Side-chain preferences of a minibinder against a PilT domain protein

An arginine sits directly beside an aspartate on one helix of the target, a PilT protein domain protein from Pseudomonadota, placing opposite charges side by side in the binding site. The site also takes in a patch of leucines and isoleucines and several loops with accessible backbone. The binder is an 87-residue minibinder that meets this surface mainly through its first two helices. All structures and changes in binding described here come from computation, not measurement.

Target sequence: METHTMKRLYLDTHILIWLYQDGGARLTPQGIRAIDFAEQLLISPMVELELAYLQEISRINCPAATILDCLQRDIGLQTCQQPFAAVIGAALKLDWTRDPFDRIIVAQAAHRESPLLTADQNIAKYYSAAIW

Starting binder: TKFKIIELQLNPIARNFSPELEEEFEELHREYEEALREELEAGGESEIEIRRRLLVALIKALKEYARERFGDEKVLRRIDELLKRAQ

Modelled complex:
């Protein structure tokens, strides 16, 4: 019998890339369980923008739409629909990062008081609901 | 349920091996999702058991196609590892 109470889990950009490229071989057992048992798997729309950016600068070779369509089909990934102004309001309170991608991605999860799965050590240091 | 990651991991195995294997996986996955929807609507079995049974069927079908079409021991071993985890 498995016990879980996770309603929403947000994923950062690199988690999506790793899930797409090799099925998440670099995720921890905790990360795997979180994805498996979350009722909703969500991303900030800023993750979609970051994927496009990474392709534009040749850090990945795959279109953002391809990655997102695959993950929506395979694990039910959805883009969070919170109003942008509300997310910005939450982001303004995050003074420990000046990276606009990280700031919005964390704010999206924080505004819904939800965990964010990320390997980023700076996020883990300052966002108490970051998991790895 | 624990089967999301196993289901997801089949895609990169097929995609990275060949377009032909990826296309077969996509067709089998559509059939899996159709069957899953129908069985969840009908009720009776738990969702976990329906997912396990249908996922095992998907993996076995992909393995048989890959064996007959390509015979590559490396890809077959990787599919078998996922089959073992699903069972």
């Amino acid at each position: 019998m498995e016990t879980h109470t996770m309603k929403r889990l947000y994923l950062d950009t690199h988690i999506l890339i790793w899930l797409y490229q090799d099925g998440g071989a670099r995720l921890t057992p905790q990360g795997i369980r979180a994805i498996d048992f979350a009722e909703q798997l969500l991303i900030s729309p800023m993750v979609e923008l970051e994927l496009a950016y990474l392709q534009e600068i040749s850090r990945i070779n795959c279109p953002a739409a391809t990655i997102l369509d695959c993950l929506q089909r395979d694990i039910g990934l959805q883009t969070c629909q919170q109003p942008f102004a509300a997310v910005i309001g939450a982001a303004l309170k995050l003074d420990w990062t000046r990276d606009p991608f990280d700031r919005i991605i964390v704010a999206q999860a924080a505004h819904r008081e939800s965990p964010l799965l990320t390997a980023d050590q700076n996020i883990a240091k300052y966002y108490s609901a970051a998991i790895w | 349920t624990k089967f999301k990651i196993i289901e997801l991991q089949l895609n990169p195995i097929a995609r990275n091996f060949s377009p032909e294997l990826e296309e077969e996986f996509e067709e089998l996955h559509r059939e899996y999702e159709e069957a899953l929807r129908e069985e969840l609507e009908a009720g009776g079995e738990s969702e976990i058991e329906i997912r396990r049974r249908l996922l095992v069927a998907l993996i076995k079908a992909l393995k048989e196609y890959a064996r007959e079409r390509f015979g590559d021991e490396k890809v077959l071993r990787r599919i078998d590892e996922l089959l073992k985890r699903a069972q």

Mutations are always in the binder. Each mutant is made from, and compared with, the parent, meaning the best design up to that point.

The first mutant combines T1N and F25D. In the parent, T1 forms a backbone-to-backbone hydrogen bond with target D36, and F25, on helix 2, grazes target R73. The pair is predicted to impair binding. No reliable bound structure emerges, so the contacts cannot explain the result, and neither mutation can be blamed alone.

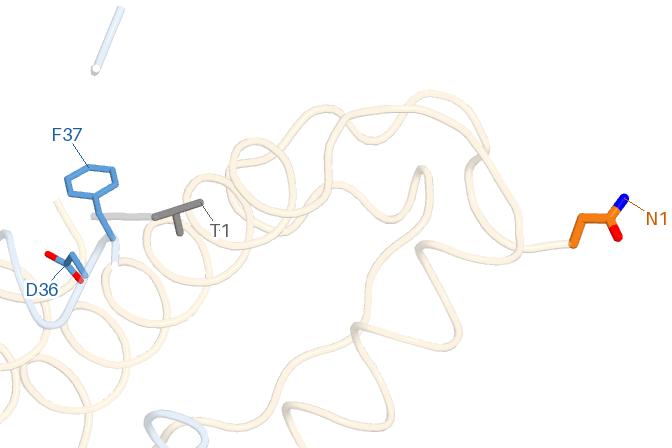
T1N laid onto the parent's pose near target D36 and F37, with the old side chain in gray, the new one in orange and target residues in blue. Throughout, dashed lines are the polar contacts of just the one model drawn; some don't hold up in repeat predictions, and the text doesn't count them.

N11E changes a helix 1 asparagine that hydrogen-bonds to target D74. Predicted affinity is lower, and the binder's placement is uncertain. A plausible cause is that glutamate cannot donate a hydrogen bond to the aspartate and brings a repelling negative charge instead.

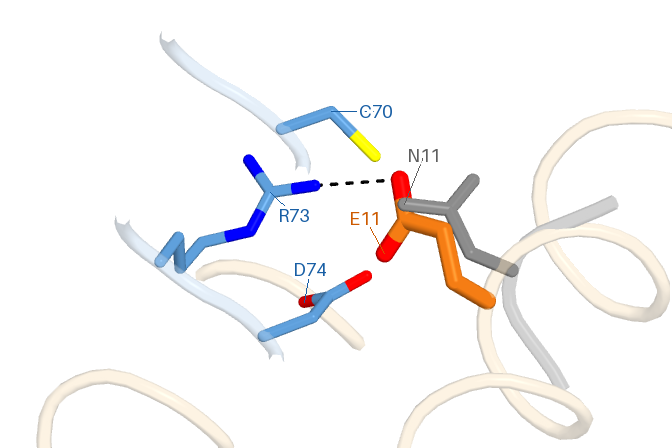
N11E beside target C70, R73 and D74.

L8F puts an aromatic ring in place of the helix 1 leucine that rests against target L19, G23 and I75. This mutant is predicted to bind worse. Without a trustworthy model of the complex, one can only infer that the ring is too bulky or rigid for the space.

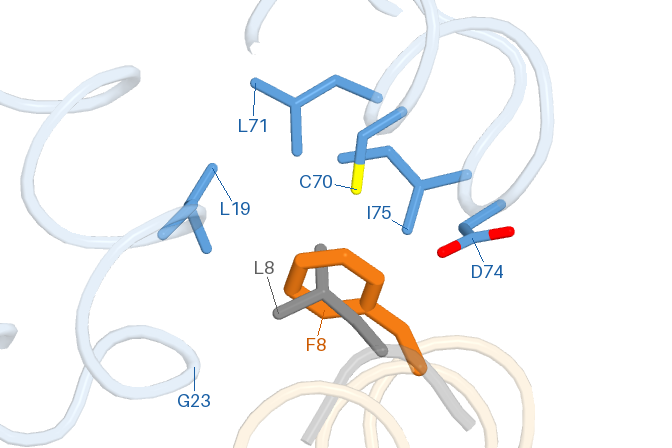
L8F among target L19, G23, L71, D74 and I75.

N11M returns to the asparagine bonded to target D74, this time with a nonpolar side chain. It is predicted to impair binding, and the docking is again unresolved. Since methionine is neutral, charge repulsion cannot be the whole story here. Both replacements are longer than asparagine, and both lack its hydrogen-bond donor.

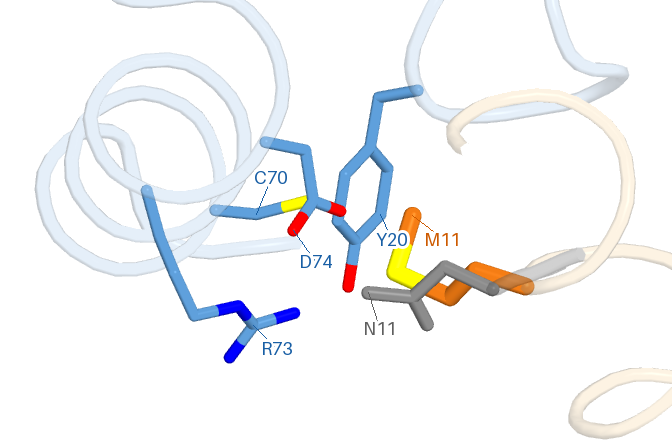
N11M with target Y20, C70, R73 and D74.

P12A replaces a proline within helix 1 that lies against target D22. Predicted affinity is higher, and the mutant becomes the parent. Alanine keeps the D22 contact, while binder N16 gains a hydrogen bond to the backbone of target Q21. Proline interrupts a helix's internal hydrogen bonds, so alanine probably lets this stretch sit more regularly along the target loop.

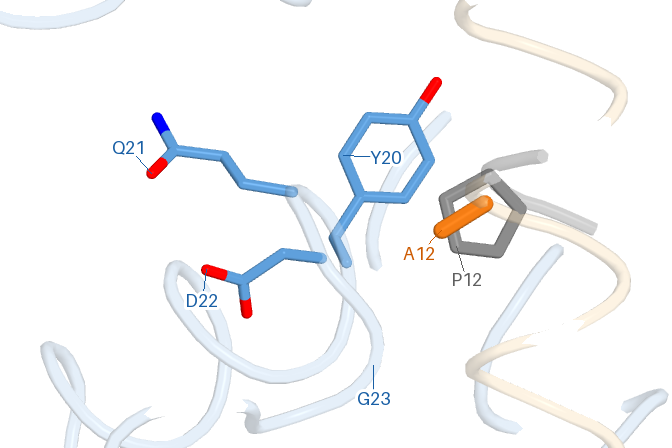
P12A next to target Y20, Q21, D22 and G23.

K2P alters the loop residue just ahead of helix 1, where lysine leans on target F37. The mutant is predicted to bind far better and is carried forward. Proline also touches F37, and binder E33 now reaches target R73, but these modest changes hardly account for so large an effect. Proline may restrain the entrance to the helix, where its rigidity is much easier to accommodate than in the middle.

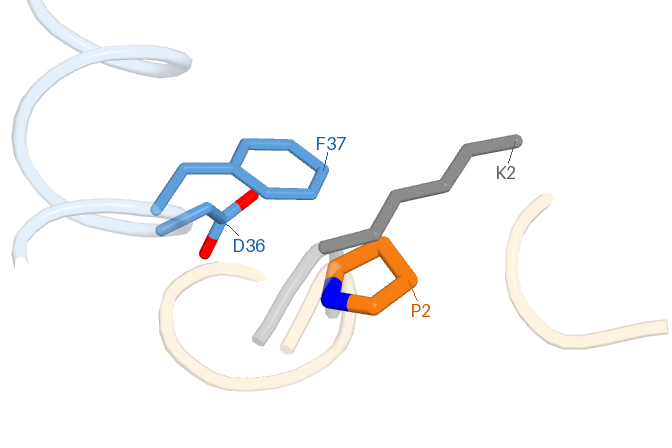
K2P near target D36 and F37.

L8V and N11S shorten two side chains on helix 1. In this parent, L8 contacts target L19, G23, L71, D74 and I75, and N11 bonds to target D74. Together they are predicted to improve binding, and both are kept. Valine retains all those neighbors except L71, and serine hydrogen-bonds to target R73 as well as D74. Binder K4 settles against target I35, and binder E7 is no longer close to the like charge of D74. Target R73 trades its contact with binder E33 for one with F25, though it also comes near the positive binder R15. Smaller side chains may let the helix seat more closely, but their separate contributions are unknown.

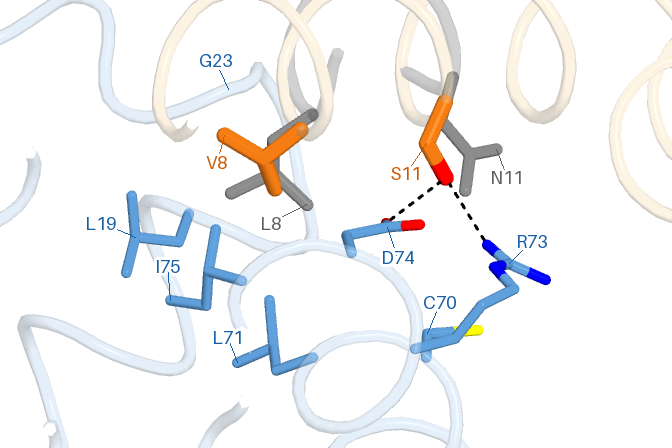
L8V and N11S with target L19, G23, L71, R73, D74 and I75.

The next mutant carries K4V, E7D and Q9I. The parent's K4 hydrogen-bonds to the backbone of target I35, D36 and A38 and lies against I35, D36 and I75. Binder E7 only brushes target D74, and binder Q9 bonds to the backbone of target G23. Predicted affinity is far lower. V4 keeps only the I75 contact, I9 touches G23 without a hydrogen bond, and D7 stays marginal. Binder P2 and I5 also lose contact with target F37 and I35, respectively. Nonpolar side chains cannot satisfy the target's backbone groups, which likely explains much of the loss, although no mutation is isolated.

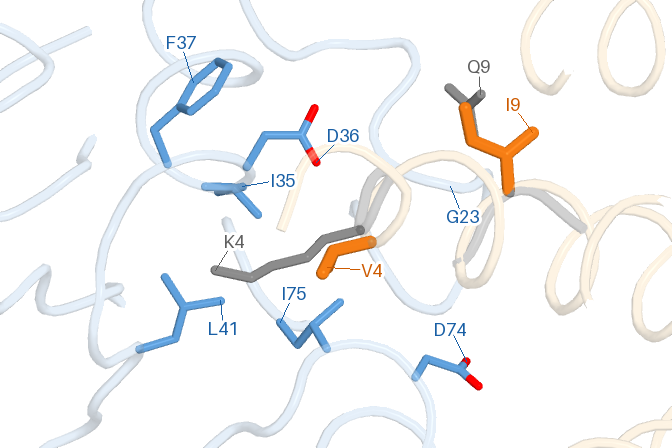
K4V and Q9I with target G23, I35, D36, F37 and I75.

T1S, E7M and R37E come together. Binder T1 has its backbone bond to target D36, E7 lies at the fringe of target D74, and binder R37, on helix 2, has no consistent partner on the target. The combination is predicted to bind better and becomes the parent. S1 merely skims target D36 and F37, M7 packs against D74, and E37 still has no steady contact. Binder H29 gains a hydrogen bond to the backbone of target R73. Replacing an acid near D74 with a neutral packing group is a reasonable explanation, though the credit belongs to the set.

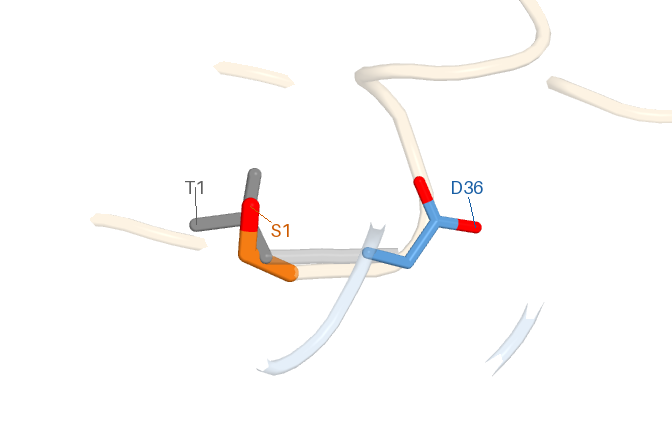
T1S beside target D36.

H29E replaces that helix 2 histidine, which both rests on target R73 and bonds to its backbone. Predicted affinity is about the same, so the parent stays. Glutamate touches target R73 and D74 and bonds to the D74 backbone, but brings its charge near that aspartate. Binder V8 loses target I75, binder S11 loses its bond to R73, and binder R15 is no longer near R73's charge. The gains and losses may cancel.

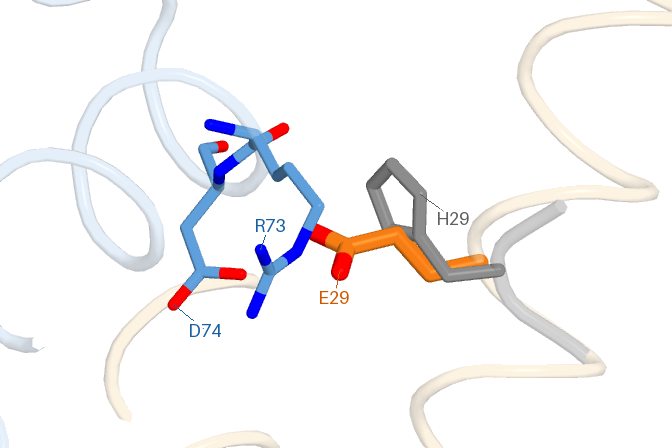
H29E facing target R73 and D74.

H29F exchanges the same histidine, with its packing and hydrogen bond to target R73, for a nonpolar ring. The mutant is predicted to bind about as well as the parent and is not adopted. Phenylalanine preserves the packing without the bond, suggesting that this bond adds little.

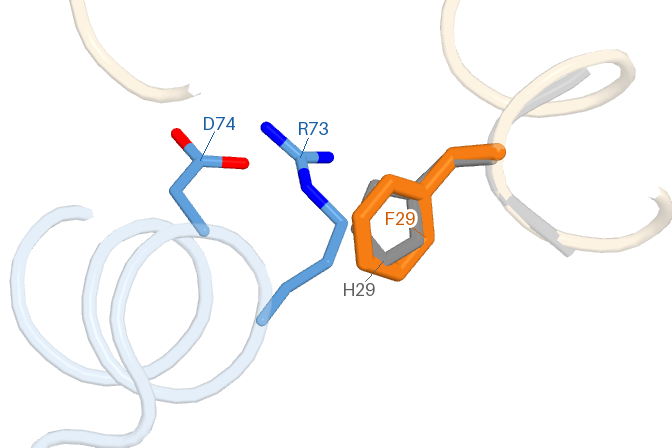
H29F facing target R73 and D74.

F3H and I5N make the beginning of helix 1 more polar. Binder F3 scarcely reaches target D36, whereas I5 nestles against target I32, I35 and D36 and bonds to D36 through its own backbone. The pair is predicted to impair binding. H3 remains peripheral, and N5 keeps the backbone bond but packs only against I32. Binder Q9 also loses its bond to target G23. Poorer coverage of the target's isoleucines is the likely cause, though F3H may contribute.

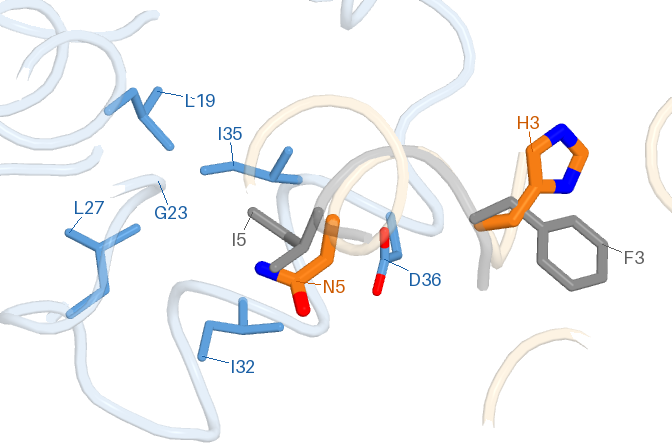
I5N and F3H with target L19, L27, I32, I35 and D36.

S1M is paired with Q9T. The parent's S1 lightly touches target D36 and F37, and its Q9 lies on target G23 and bonds to that backbone. Predicted binding is essentially unchanged, and the parent is retained. M1 is as peripheral as serine, T9 bonds to the backbone of target G24 instead, and binder R15 gains a hydrogen bond to target Y20. This target loop seems to accept more than one polar partner.

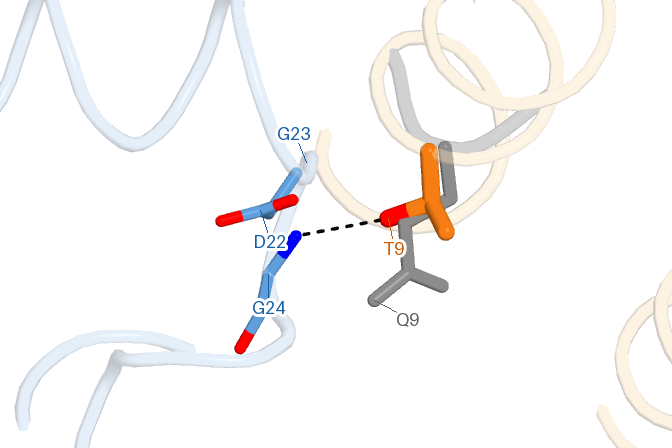
Q9T along target D22, G23 and G24.

V8T and S11Q change the valine that contacts target L19, G23, D74 and I75 and the serine that bonds to target R73 and D74. This mutant is predicted to bind worse. T8 keeps only G23, adding a bond to its backbone, while Q11 lies against target C70 and makes neither of serine's bonds. Binder K4 picks up target L41, but binder Q9 loses its G23 bond and binder F25 leaves R73. Threonine may be too polar for the hydrophobic patch, glutamine too long for its place, or both.

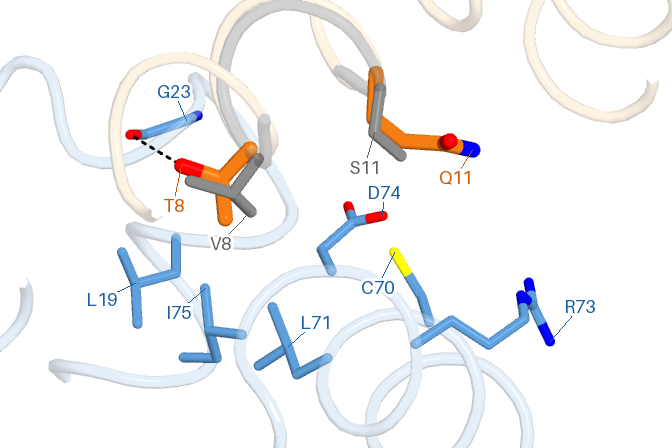
V8T and S11Q with target L19, G23, C70, R73, D74 and I75.

Another mutant combines P2R, I5M and V8Y. In this parent, P2 only grazes target D36, I5 covers target I32, I35 and D36, and V8 sits among target L19, G23, D74 and I75. The set is predicted to impair binding severely. R2 makes only glancing contacts, M5 keeps isoleucine's partners, and Y8 adds target L71 and a bond to the L19 backbone. Elsewhere, however, binder K4 loses its bond to target A38, M7 leaves target D74, and S11 loses its bond to target R73. Tyrosine may wedge the helix away, in line with L8F, and removing the proline may add to the cost.

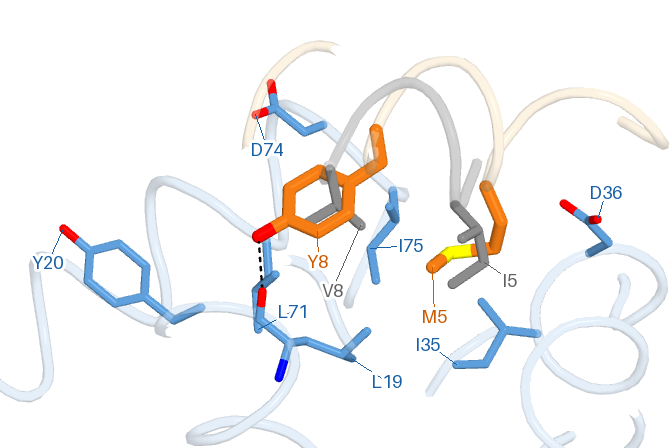
V8Y and I5M with target L19, I35, D36, L71, D74 and I75.

E26V replaces the helix 2 glutamate that forms a salt bridge with target R73. Predicted affinity hardly moves, and the mutation is not kept. Valine makes only slight contact with R73, while binder K4 gains a contact with target L41. The salt bridge may be worth little overall, as is common when water competes for both charges.

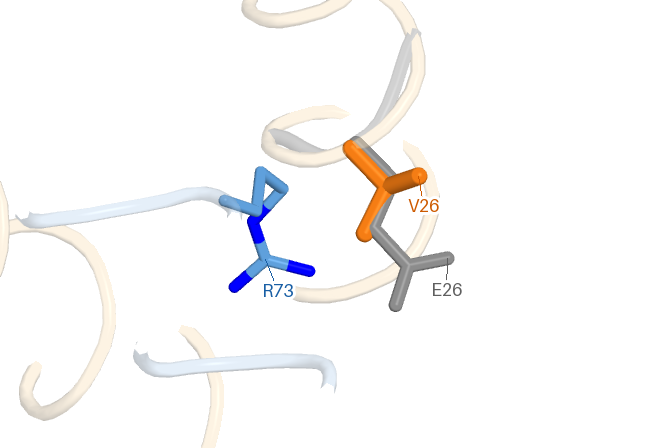
E26V opposite target R73.

P2Q and F25M change the proline at the edge of target D36 and the phenylalanine resting on target R73. The mutant is predicted to bind worse. Q2 packs against target F37, but M25 has no stable contact with the target. Binder S11 loses its bond to R73, and binder R15 is no longer close to that arginine. A looser helix entrance or the loss of the ring supporting R73 could each be responsible.

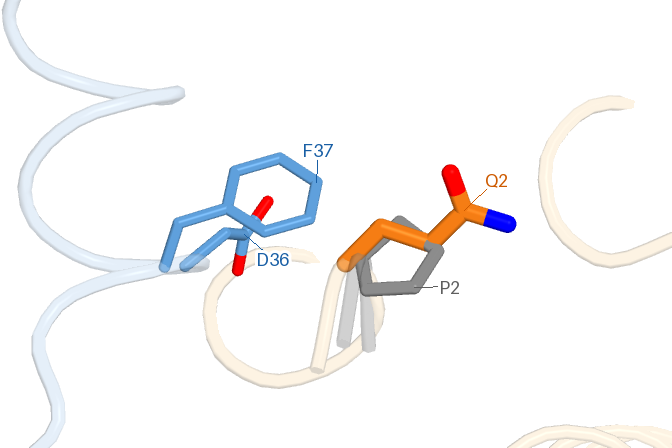
P2Q near target D36 and F37.

The best design of the series carries T1S, K2P, E7M, L8V, N11S, P12A and R37E. It is predicted to bind far better than the starting binder, and its interface is modelled with confidence.

Final binder: SPFKIIMVQLSAIARNFSPELEEEFEELHREYEEALEEELEAGGESEIEIRRRLLVALIKALKEYARERFGDEKVLRRIDELLKRAQ

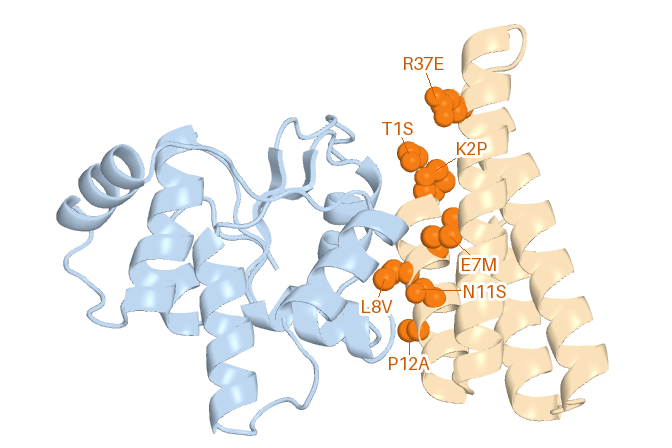
The whole final complex, with the target in pale blue, the binder in pale orange and side chains that differ from the start as orange spheres.

The predictions favor a binder whose first helix carries most of the interface. Lysine at position 4 reaches the backbone of target I35, D36 and A38, a hydrophobic residue at 5 covers target I32 and I35, and a compact aliphatic residue at 8 fits against target L19 and I75. Position 11 suits a short hydrogen-bond donor facing target R73 and D74, position 9 a polar group for the target backbone around G23, and position 7 a neutral side chain beside D74. Several of these preferences rest on combined mutations. The cleanest gains come from proline at 2, just before the helix, and alanine in place of proline at 12, within it. Binder R15 and N16 bond to the backbone of target Y20 and Q21, but neither is varied.

Helix 2 gathers around target R73, where the predictions favor keeping binder F25 but tolerate the substitutions tried at 26 and 29. They argue against aromatic residues at binder position 8 and long or acidic ones at 11. Less directly, they also disfavor polar residues at 5 and 8 and the joint loss of side-chain hydrogen bonding at 4 and 9.